The starting design was an 89-residue minibinder of four helices, set against an NAD-dependent epimerase/dehydratase domain-containing protein from Hanseniaspora. All structures and binding outcomes described here were computed, and none was measured.

Target sequence: MSTEKKTVFLSGASGYIAQHTVKQLLDSGKFKVIGSVRSEEKGNSLAKNFNSPDLSFVYVKDISSETAFDEAFKQYGSEIDYVVHTASPVAFDVTDVNKDLIIPAKIGSTGIFKASVKYAPNLKHFVITSSSFAILDLLRENDHSLHLNEQSWNPITFEDSLKDAVQGYCYSKKIAEQTVWKLGKELNVQFGITAINPTYALGPQCFDSSVTSVLNVSCEFVNKLIHSKSDSEIDKSFVGPNIDVRDVARAHIEPLLNSEKFNGQRLLLSNGRFGAQSIVDILNEIPQLKGKIAVGTPHSDDDIQNRMSVINNEKTKELLGFEFISLEKSIKDTASQILKVEGKL

Starting binder: NDEDEMIRELFDLAFKYIRSVRNGKDEEEQEELREKLIELLKKLIKKRRDDDDDDPYSIFFTILYHMLKNKDSAEELIRFFSIFFRMQI

Computed backbone of the complex, before any changes:
């Protein structure tokens, strides 16, 4: 007699991180997944790719509405053991940063959290996909004296967020996460809460069929470098901390397997910093690309850690207990998949 | 597909615009490129609004549109692109 599979409600199932998370949930053999998508076409495509009896979809068109998840949770709430909130709403009526980015983020977190409290009586753990933008201070990213960890918050204020759209986006990530913590306390919830704060996520698409001429946001920079020329210039301003998408997916699942250990935790997912030259150097080790793509100034980013703020995420690594995939493997796996689909490998 | 082609064109135009502004010499070229970028962004935003789609590219188009309307500097645009590629959700 096998044990009964637990049910995960996962919002935003079509996303890059979300697809890897769904795959690992299904591959574990321990879970059924109810994924939300905004359209039937997206749901049908994912159903074909996953081809699993343990995966089903609900259609949630307007995820920026506070009641967006109420119907789904009324229908399925008694079956839900876990919620993984990955959806990131934006308003389509371009007016201003607050209405376009900040309000939808706050309402989106509020809606699914309240639906979970009201309609999911068996809920054991709520996981939110947050962002390193809720932690890191982008205005001080080149300040090596600044040390950040899982308890740090981006110091951006609402007033600062209205000054430009980039600051508005950073604030939208901060407020989406803070809303969950605030509601958990105010509503005195009995289920565990964990935030996942990924940095720059790299790695292959979950499916080869997802490799098109333009990729998801985080992998598109690598895609452009693969298709560059040997005399192409490299944007040296592109720097950041990295994490493999497969490690991000695993980090979403670990709290479901050990609610008590991860309750109240923010998991800052970083495997060190990179610069654009770091990626170019790795890509030039691939025989099919060497001599054909941008070369830049080899090794000029090898010391990037010494020029940037310090990310101290040792608590995250200890809690998770697994080693992160290297940047080298993330980049090579990303590139190999693209080359394979293009018939060049 | 048509959207992938429009996105590639957007990146190509954005790179050209940033280089032109950074070089600082041809204000007529800068304005022409900015206008082309704004027009292309309007088409992309309308396409997604009509399709009721809300993925990370929708956020990217919205932010870039605001930055171009405000005539943000080349350095601010470069910083946005570095942050944009870190937008997973």
């Amino acid at each position: 007699m096998s044990t009964e599979k637990k049910t995960v409600f996962l919002s935003g199932a079509s996303g890059y991180i979300a697809q890897h998370t769904v795959k690992q949930l299904l591959d574990s053999g321990k879970f059924k997944v109810i994924g939300s998508v905004r359209s039937e076409e997206k749901g049908n495509s994912l159903a074909k790719n996953f081809n699993s009896p343990d995966l089903s979809f609900v259609y949630v068109k307007d995820i920026s509405s506070e009641t967006a998840f109420d119907e789904a949770f009324k229908q399925y709430g008694s079956e839900i053991d876990y919620v993984v909130h990955t959806a990131s709403p934006v308003a389509f009526d371009v007016t201003d940063v607050n209405k376009d980015l900040i309000i939808p983020a706050k309402i989106g977190s509020t809606g699914i959290f309240k639906a979970s409290v009201k309609y999911a009586p068996n809920l054991k753990h709520f996981v939110i996909t947050s962002s390193s933008f809720a932690i890191l201070d982008l205005l001080r990213e080149n300040d090596h004296s600044l040390h950040l960890n899982e308890q740090s918050w981006n110091p951006i204020t609402f007033e600062d967020s209205l000054k430009d759209a980039v600051q508005g986006y950073c604030y939208s990530k901060k407020i989406a996460e803070q809303t969950v913590w605030k509601l958990g306390k105010e509503l005195n919830v009995q289920f565990g809460i964990t935030a996942i704060n990924p940095t720059y996520a790299l790695g292959p698409q979950c499916f080869d069929s997802s490799v098109t001429s333009v990729l998801n946001v985080s992998c598109e920079f690598v895609n452009k470098l693969i298709h560059s020329k040997s005399d192409s210039e490299i944007d040296k301003s592109f720097v950041g901390p990295n994490i493999d998408v497969r490690d991000v997916a695993r980090a979403h699942i670990e709290p479901l397997l050990n609610s008590e250990k991860f309750n109240g935790q923010r998991l800052l997912l970083s495997n060190g910093r990179f610069g654009a030259q770091s990626i170019v150097d790795i890509l030039n080790e691939i025989p099919q690309l060497k001599g054909k793509i941008a070369v830049g100034t080899p090794h000029s980013d090898d010391d990037i850690q010494n020029r940037m703020s310090v990310i101290n995420n040792e608590k995250t690594k200890e809690l998770l207990g697994f080693e992160f995939i290297s940047l080298e493997k993330s980049i090579k796996d990303t590139a190999s998949q693209i080359l394979k689909v293009e018939g060049k490998l | 597909n048509d959207e992938d082609e429009m996105i590639r064109e957007l990146f190509d135009l954005a790179f050209k615009y940033i280089r032109s502004v950074r070089n600082g010499k041809d204000e007529e070229e800068q304005e022409e490129l900015r206008e082309k970028l704004i027009e292309l962004l309007k088409k992309l935003i309308k396409k997604r609004r009509d399709d009721d789609d809300d993925d990370p590219y929708s956020i990217f188009f919205t932010i870039l549109y605001h930055m171009l309307k405000n005539k943000d500097s080349a350095e601010e645009l470069i910083r946005f692109f570095s942050i944009f590629f870190r937008m997973q959700i």

The binder's first helix lay along target S213, V214 and K224, while its second touched target F92 and V94. An acidic loop followed, facing target R38, K42 and K61. The third and fourth helices covered a largely hydrophobic surface that included target F133, V166, Y169, V217 and F221, and the tail reached target I17 and T199. Each mutant was built from, and compared with, the best design so far, called the current lead. Residues belong to the binder unless labelled as the target's.

With D53M/D54M in the acidic loop, predicted affinity fell. D53 had formed a salt bridge with target K42, and D54 had rested against target R38. M53 only grazed the target, while M54 settled against target A87. Removing two negative charges beside a basic patch probably cost more than the methionines returned.

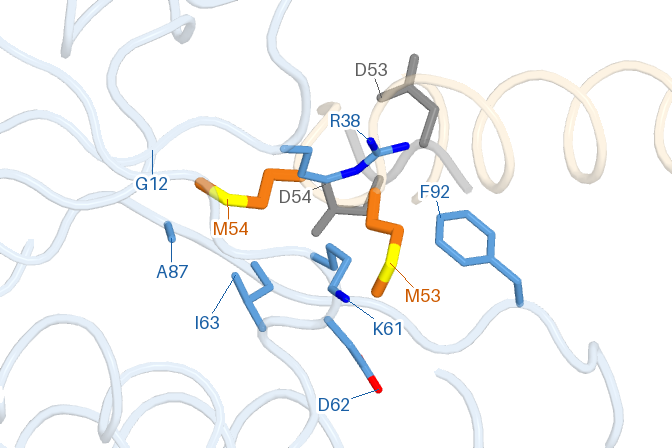
D53M/D54M near target R38, K61, A87 and F92, with old side chains in gray, new ones in orange and target residues in blue. Here and below, any dashes link polar atoms that lie close in one sampled model; a bond that most other predictions lack is treated as absent in the text.

D53K/Q88F was expected to hurt. Lysine could not keep the salt bridge to target K42, whose charge it shared. In the tail, F88 leaned on target V217 but lacked the amide through which Q88 had hydrogen-bonded to the backbone of target T199. Either loss could have been responsible.

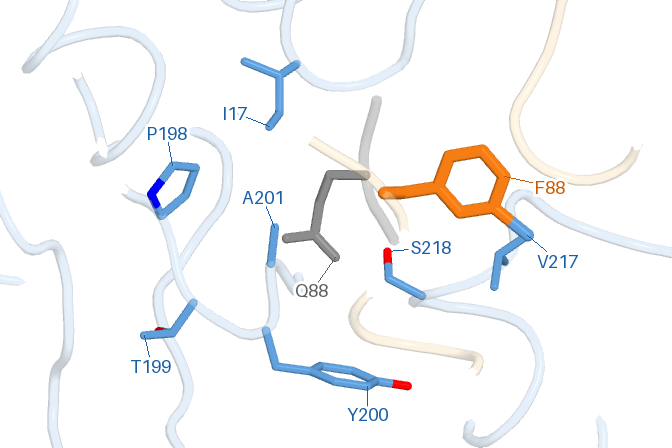
Q88→F among target I17, T199, A201 and V217.

D53E/F85A left computed binding about the same, and the starting design remained the current lead. E53 preserved the salt bridge to target K42, consistent with charge mattering more than length there. On the fourth helix, F85 had met target E220, F221 and F238, whereas A85 touched target Y200 and F238. A new salt bridge between R49 and target D93 may have offset the loss of the ring.

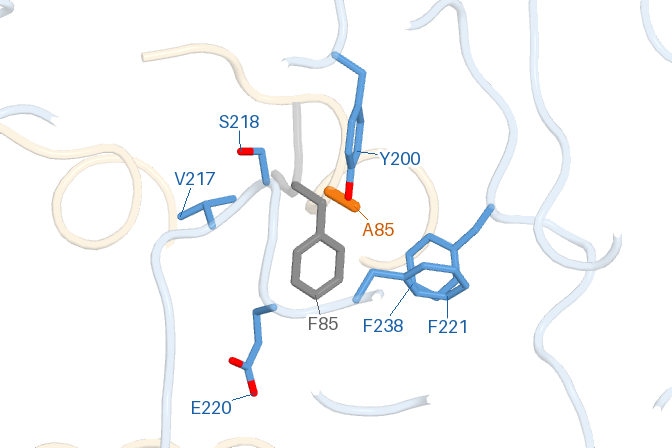
F85→A beside target Y200, E220, F221 and F238.

The modelled interface improved with T62A/F84A, which became the current lead. On the third helix, T62 had lain against target D100, while A62 fitted against target F92, D93 and V94. On the fourth, A84 kept little of the contact F84 had made with target V217. The first helix gained salt bridges from D12 to target K224 and from R19 to target E233, although D4 lost hydrogen bonds to the target backbone. Smaller side chains may have let the binder settle differently, but neither substitution was tested alone.

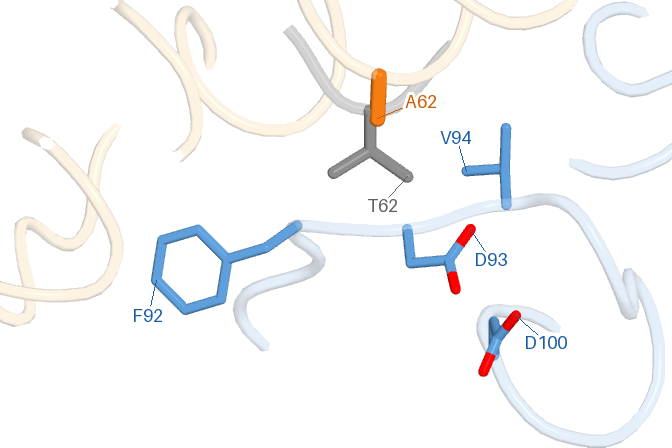
T62→A next to target F92, D93, V94 and D100.

A62L/F80Y was predicted to be harmful. L62 reached target V90 and kept V94 but left the target's F92 and D93, and nearby I63 and H66 lost touch with target V94. On the fourth helix, Y80 retained the contact with target V166 and added target L139 and D164. One interpretation is that the bulky leucine disturbed the seating of the third helix.

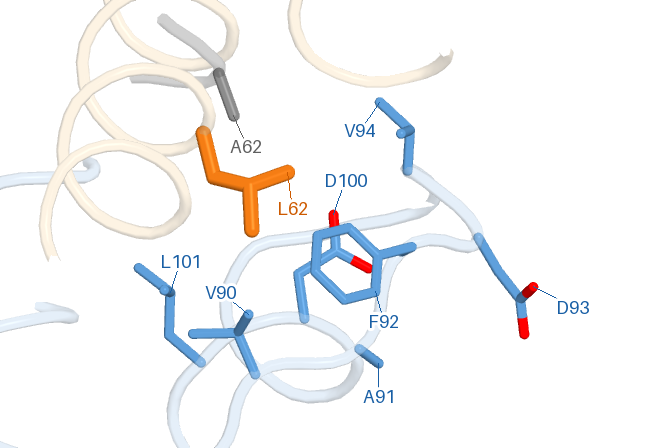
A62→L with target V90, F92, D93 and V94.

Computed binding went down for F11Q/D12T, on the first helix. F11 had lain across target E220 and K224, and D12 had paired with that lysine. Q11 scarcely reached either residue, and T12 made no lasting contact. A lysine offers both a hydrocarbon stem and a charged tip, which may explain why a ring and an acid suited this spot.

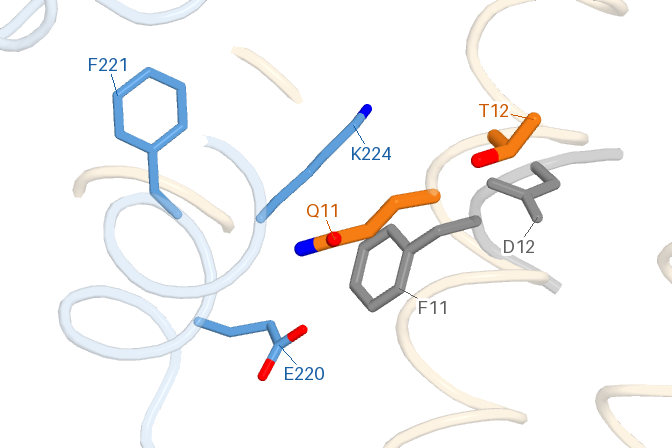
F11Q/D12T opposite target E220, F221 and K224.

For H66Y/Q88N, predicted affinity rose, and both substitutions joined the current lead. On the third helix, Y66 kept the histidine's contacts with target V94 and T95 and extended to target V97 and A165. N88 stayed against target I17 and A201 and hydrogen-bonded to the backbone of target T199 and A201, which Q88 had not done in the preceding lead. I89 also gained a backbone hydrogen bond with target V217. The larger ring, the shorter amide or both could account for the gain.

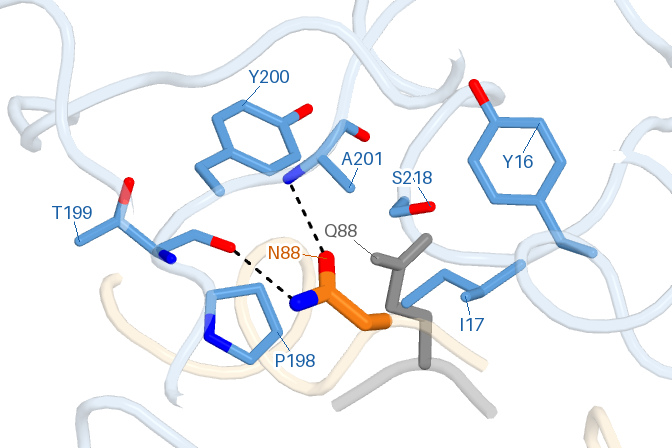
Q88→N among target I17, T199, Y200 and A201.

E76R/I89V was predicted to be harmless, but it brought no clear gain and was not kept. On the fourth helix, E76 had sat near the like charge of target D164, and R76 turned that into a salt bridge. At the terminus, V89 touched target Y169 in place of the backbone hydrogen bonds I89 had made with target N216, V217 and S218. D72 also came close to target D164. These effects may have cancelled.

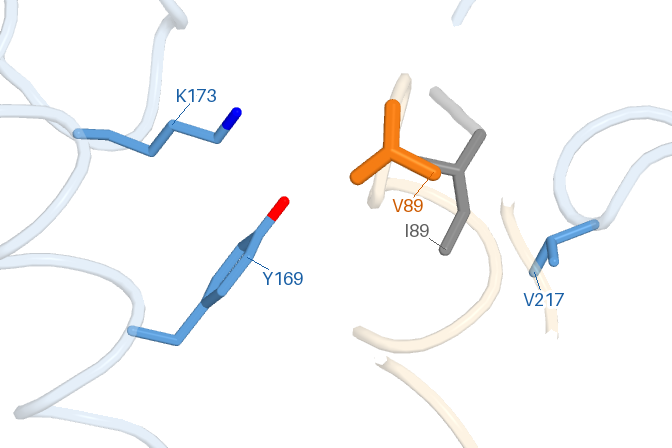
I89→V near target Y169, K173 and V217.

With S82R/F85K on the fourth helix, the modelled interface deteriorated. R82, like the serine, hardly engaged the target. K85 stayed among the target rings Y200, F221 and F238, lost target V217, and bonded to target D235 and S237. R22 lost its own bonds to those same two residues, so the lysine appears to have displaced existing interactions.

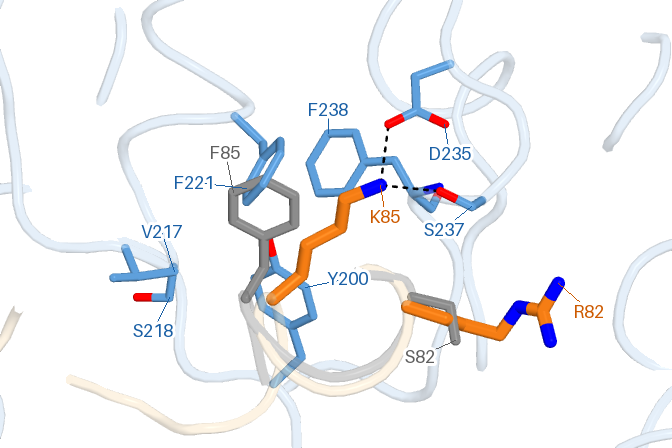
S82R/F85K with target Y200, F221, D235, S237 and F238.

Predicted affinity fell with D54A/I89N. In the current lead, D54 made the salt bridge to target K42, whereas A54 merely rested on target R38 and V90. N89 abandoned the backbone pairing around target V217 for hydrogen bonds to target T86 and S88. D4 and R8 also lost their hydrogen bonds to target S213, so the cost could have arisen in several places.

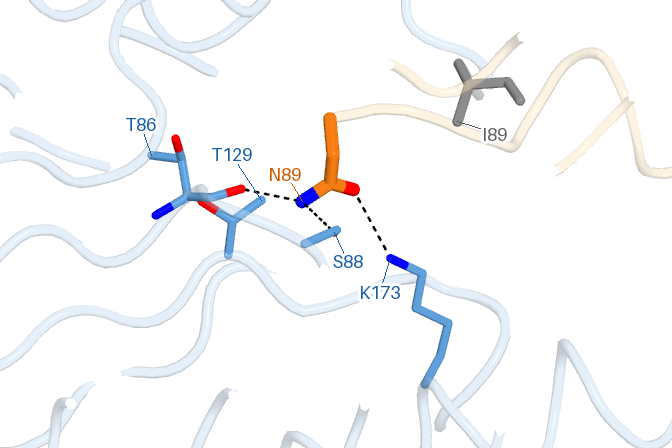
I89→N near target T86, S88, T129 and K173, with the old binder laid onto the new pose.

F11M/F85E was expected to hurt severely. M11 found no stable contact to replace those of F11 with target E220 and K224. E85 lost target F221 and placed a carboxylate against target Y200, V217 and F238, where shedding water without a charged partner was probably costly. F15 also left target K224, and R22 lost its bonds to target D235 and S237.

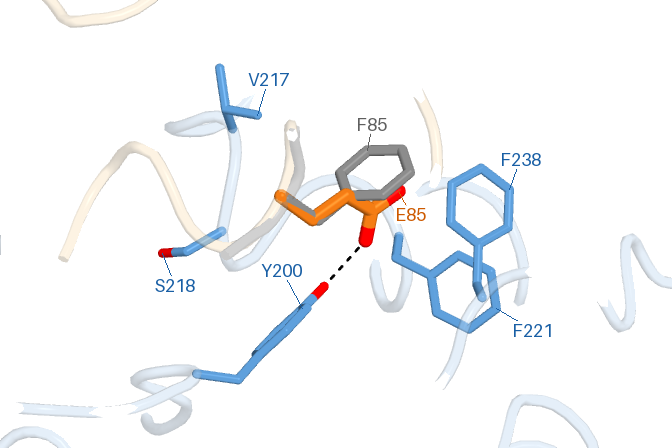
F85→E among target Y200, V217, F221 and F238.

Computed binding went down sharply with F11E/Y57N. E11 still touched target K224 but brought a negative charge close to target E220. At the start of the third helix, N57 kept the hydrogen bond to the backbone of target L215 and added one to target V217, yet gave up the tyrosine's packing against target V214 and N216. Repulsion and reduced packing plausibly outweighed the added bond.

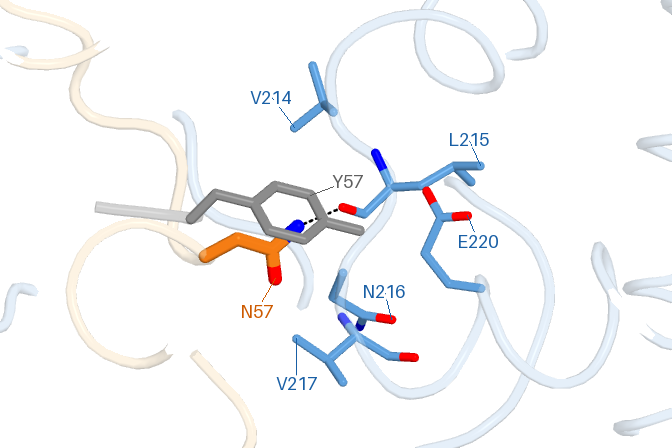
Y57→N alongside target V214, L215, N216 and V217.

The modelled interface deteriorated with F85L/I89N. L85 held on to target Y200 and F221 but not to target V217 or F238. N89 again lost the terminal backbone hydrogen bonds, this time lying against target G15, and N88 packed less well on target A201. Since I89→N had appeared in another unfavorable mutant, the leucine could not be singled out.

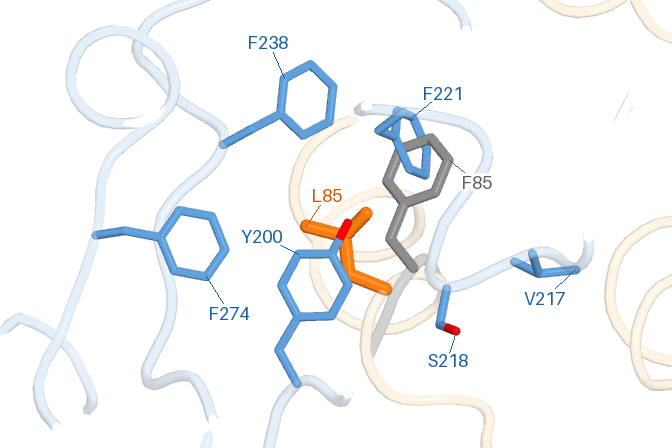
F85→L with target Y200, V217, F221 and F238.

F85R/R86Y was predicted to be harmful. R85 remained among the target's aromatic rings and paired with target D235, but lost target V217. Y86 added packing against target T199 and P241 while reducing the salt bridge with target E141 to a hydrogen bond. F11 and F15 both came away from target K224, suggesting that local gains were paid for along the first helix.

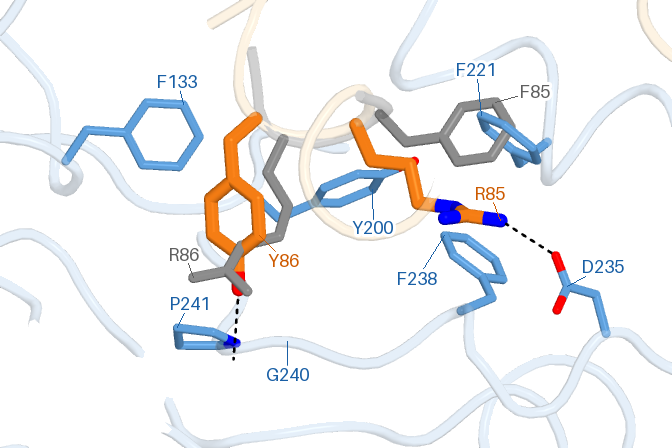
F85R/R86Y near target F133, Y200, D235, F238 and P241.

The best design overall carried T62A/H66Y/F84A/Q88N, and its predicted affinity was far above that of the starting design.

Final binder: NDEDEMIRELFDLAFKYIRSVRNGKDEEEQEELREKLIELLKKLIKKRRDDDDDDPYSIFFAILYYMLKNKDSAEELIRFFSIAFRMNI

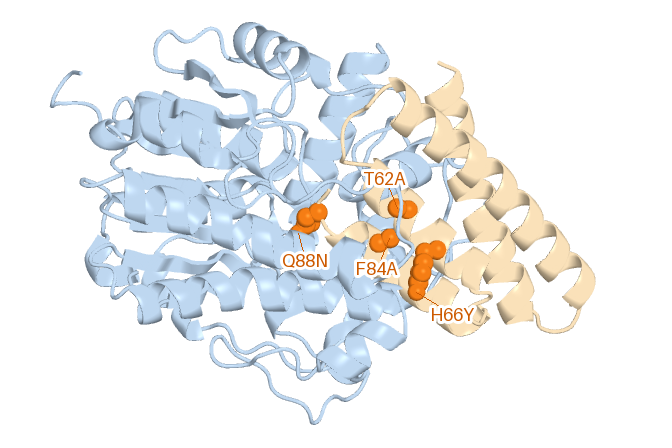
The final complex, with the target in pale blue, the binder in pale orange and the side chains of T62A/H66Y/F84A/Q88N as orange spheres.

Because substitutions came in pairs, preferences at single positions remained inferences. The predictions favored aromatic side chains at binder position 11 against target E220 and K224, at 57 along target V214 to V217, and at 66 between target V94 and A165. They favored small residues at 62 and 84, a short amide at 88 to bond with the target backbone, and a branched hydrophobic residue at 89. Charge was best placed opposite a partner, with acids in the loop facing target K42 and K61, D12 facing target K224, and R86 facing target E141. Phenylalanine at 85 suited the target's aromatic cluster, although alanine was tolerated in a mutant of the starting design. The predictions argued against stripping acids from the loop, adding bulk at 62 or 88, removing the rings at 11 and 57, placing asparagine at 89, or putting a charge of either sign at 85.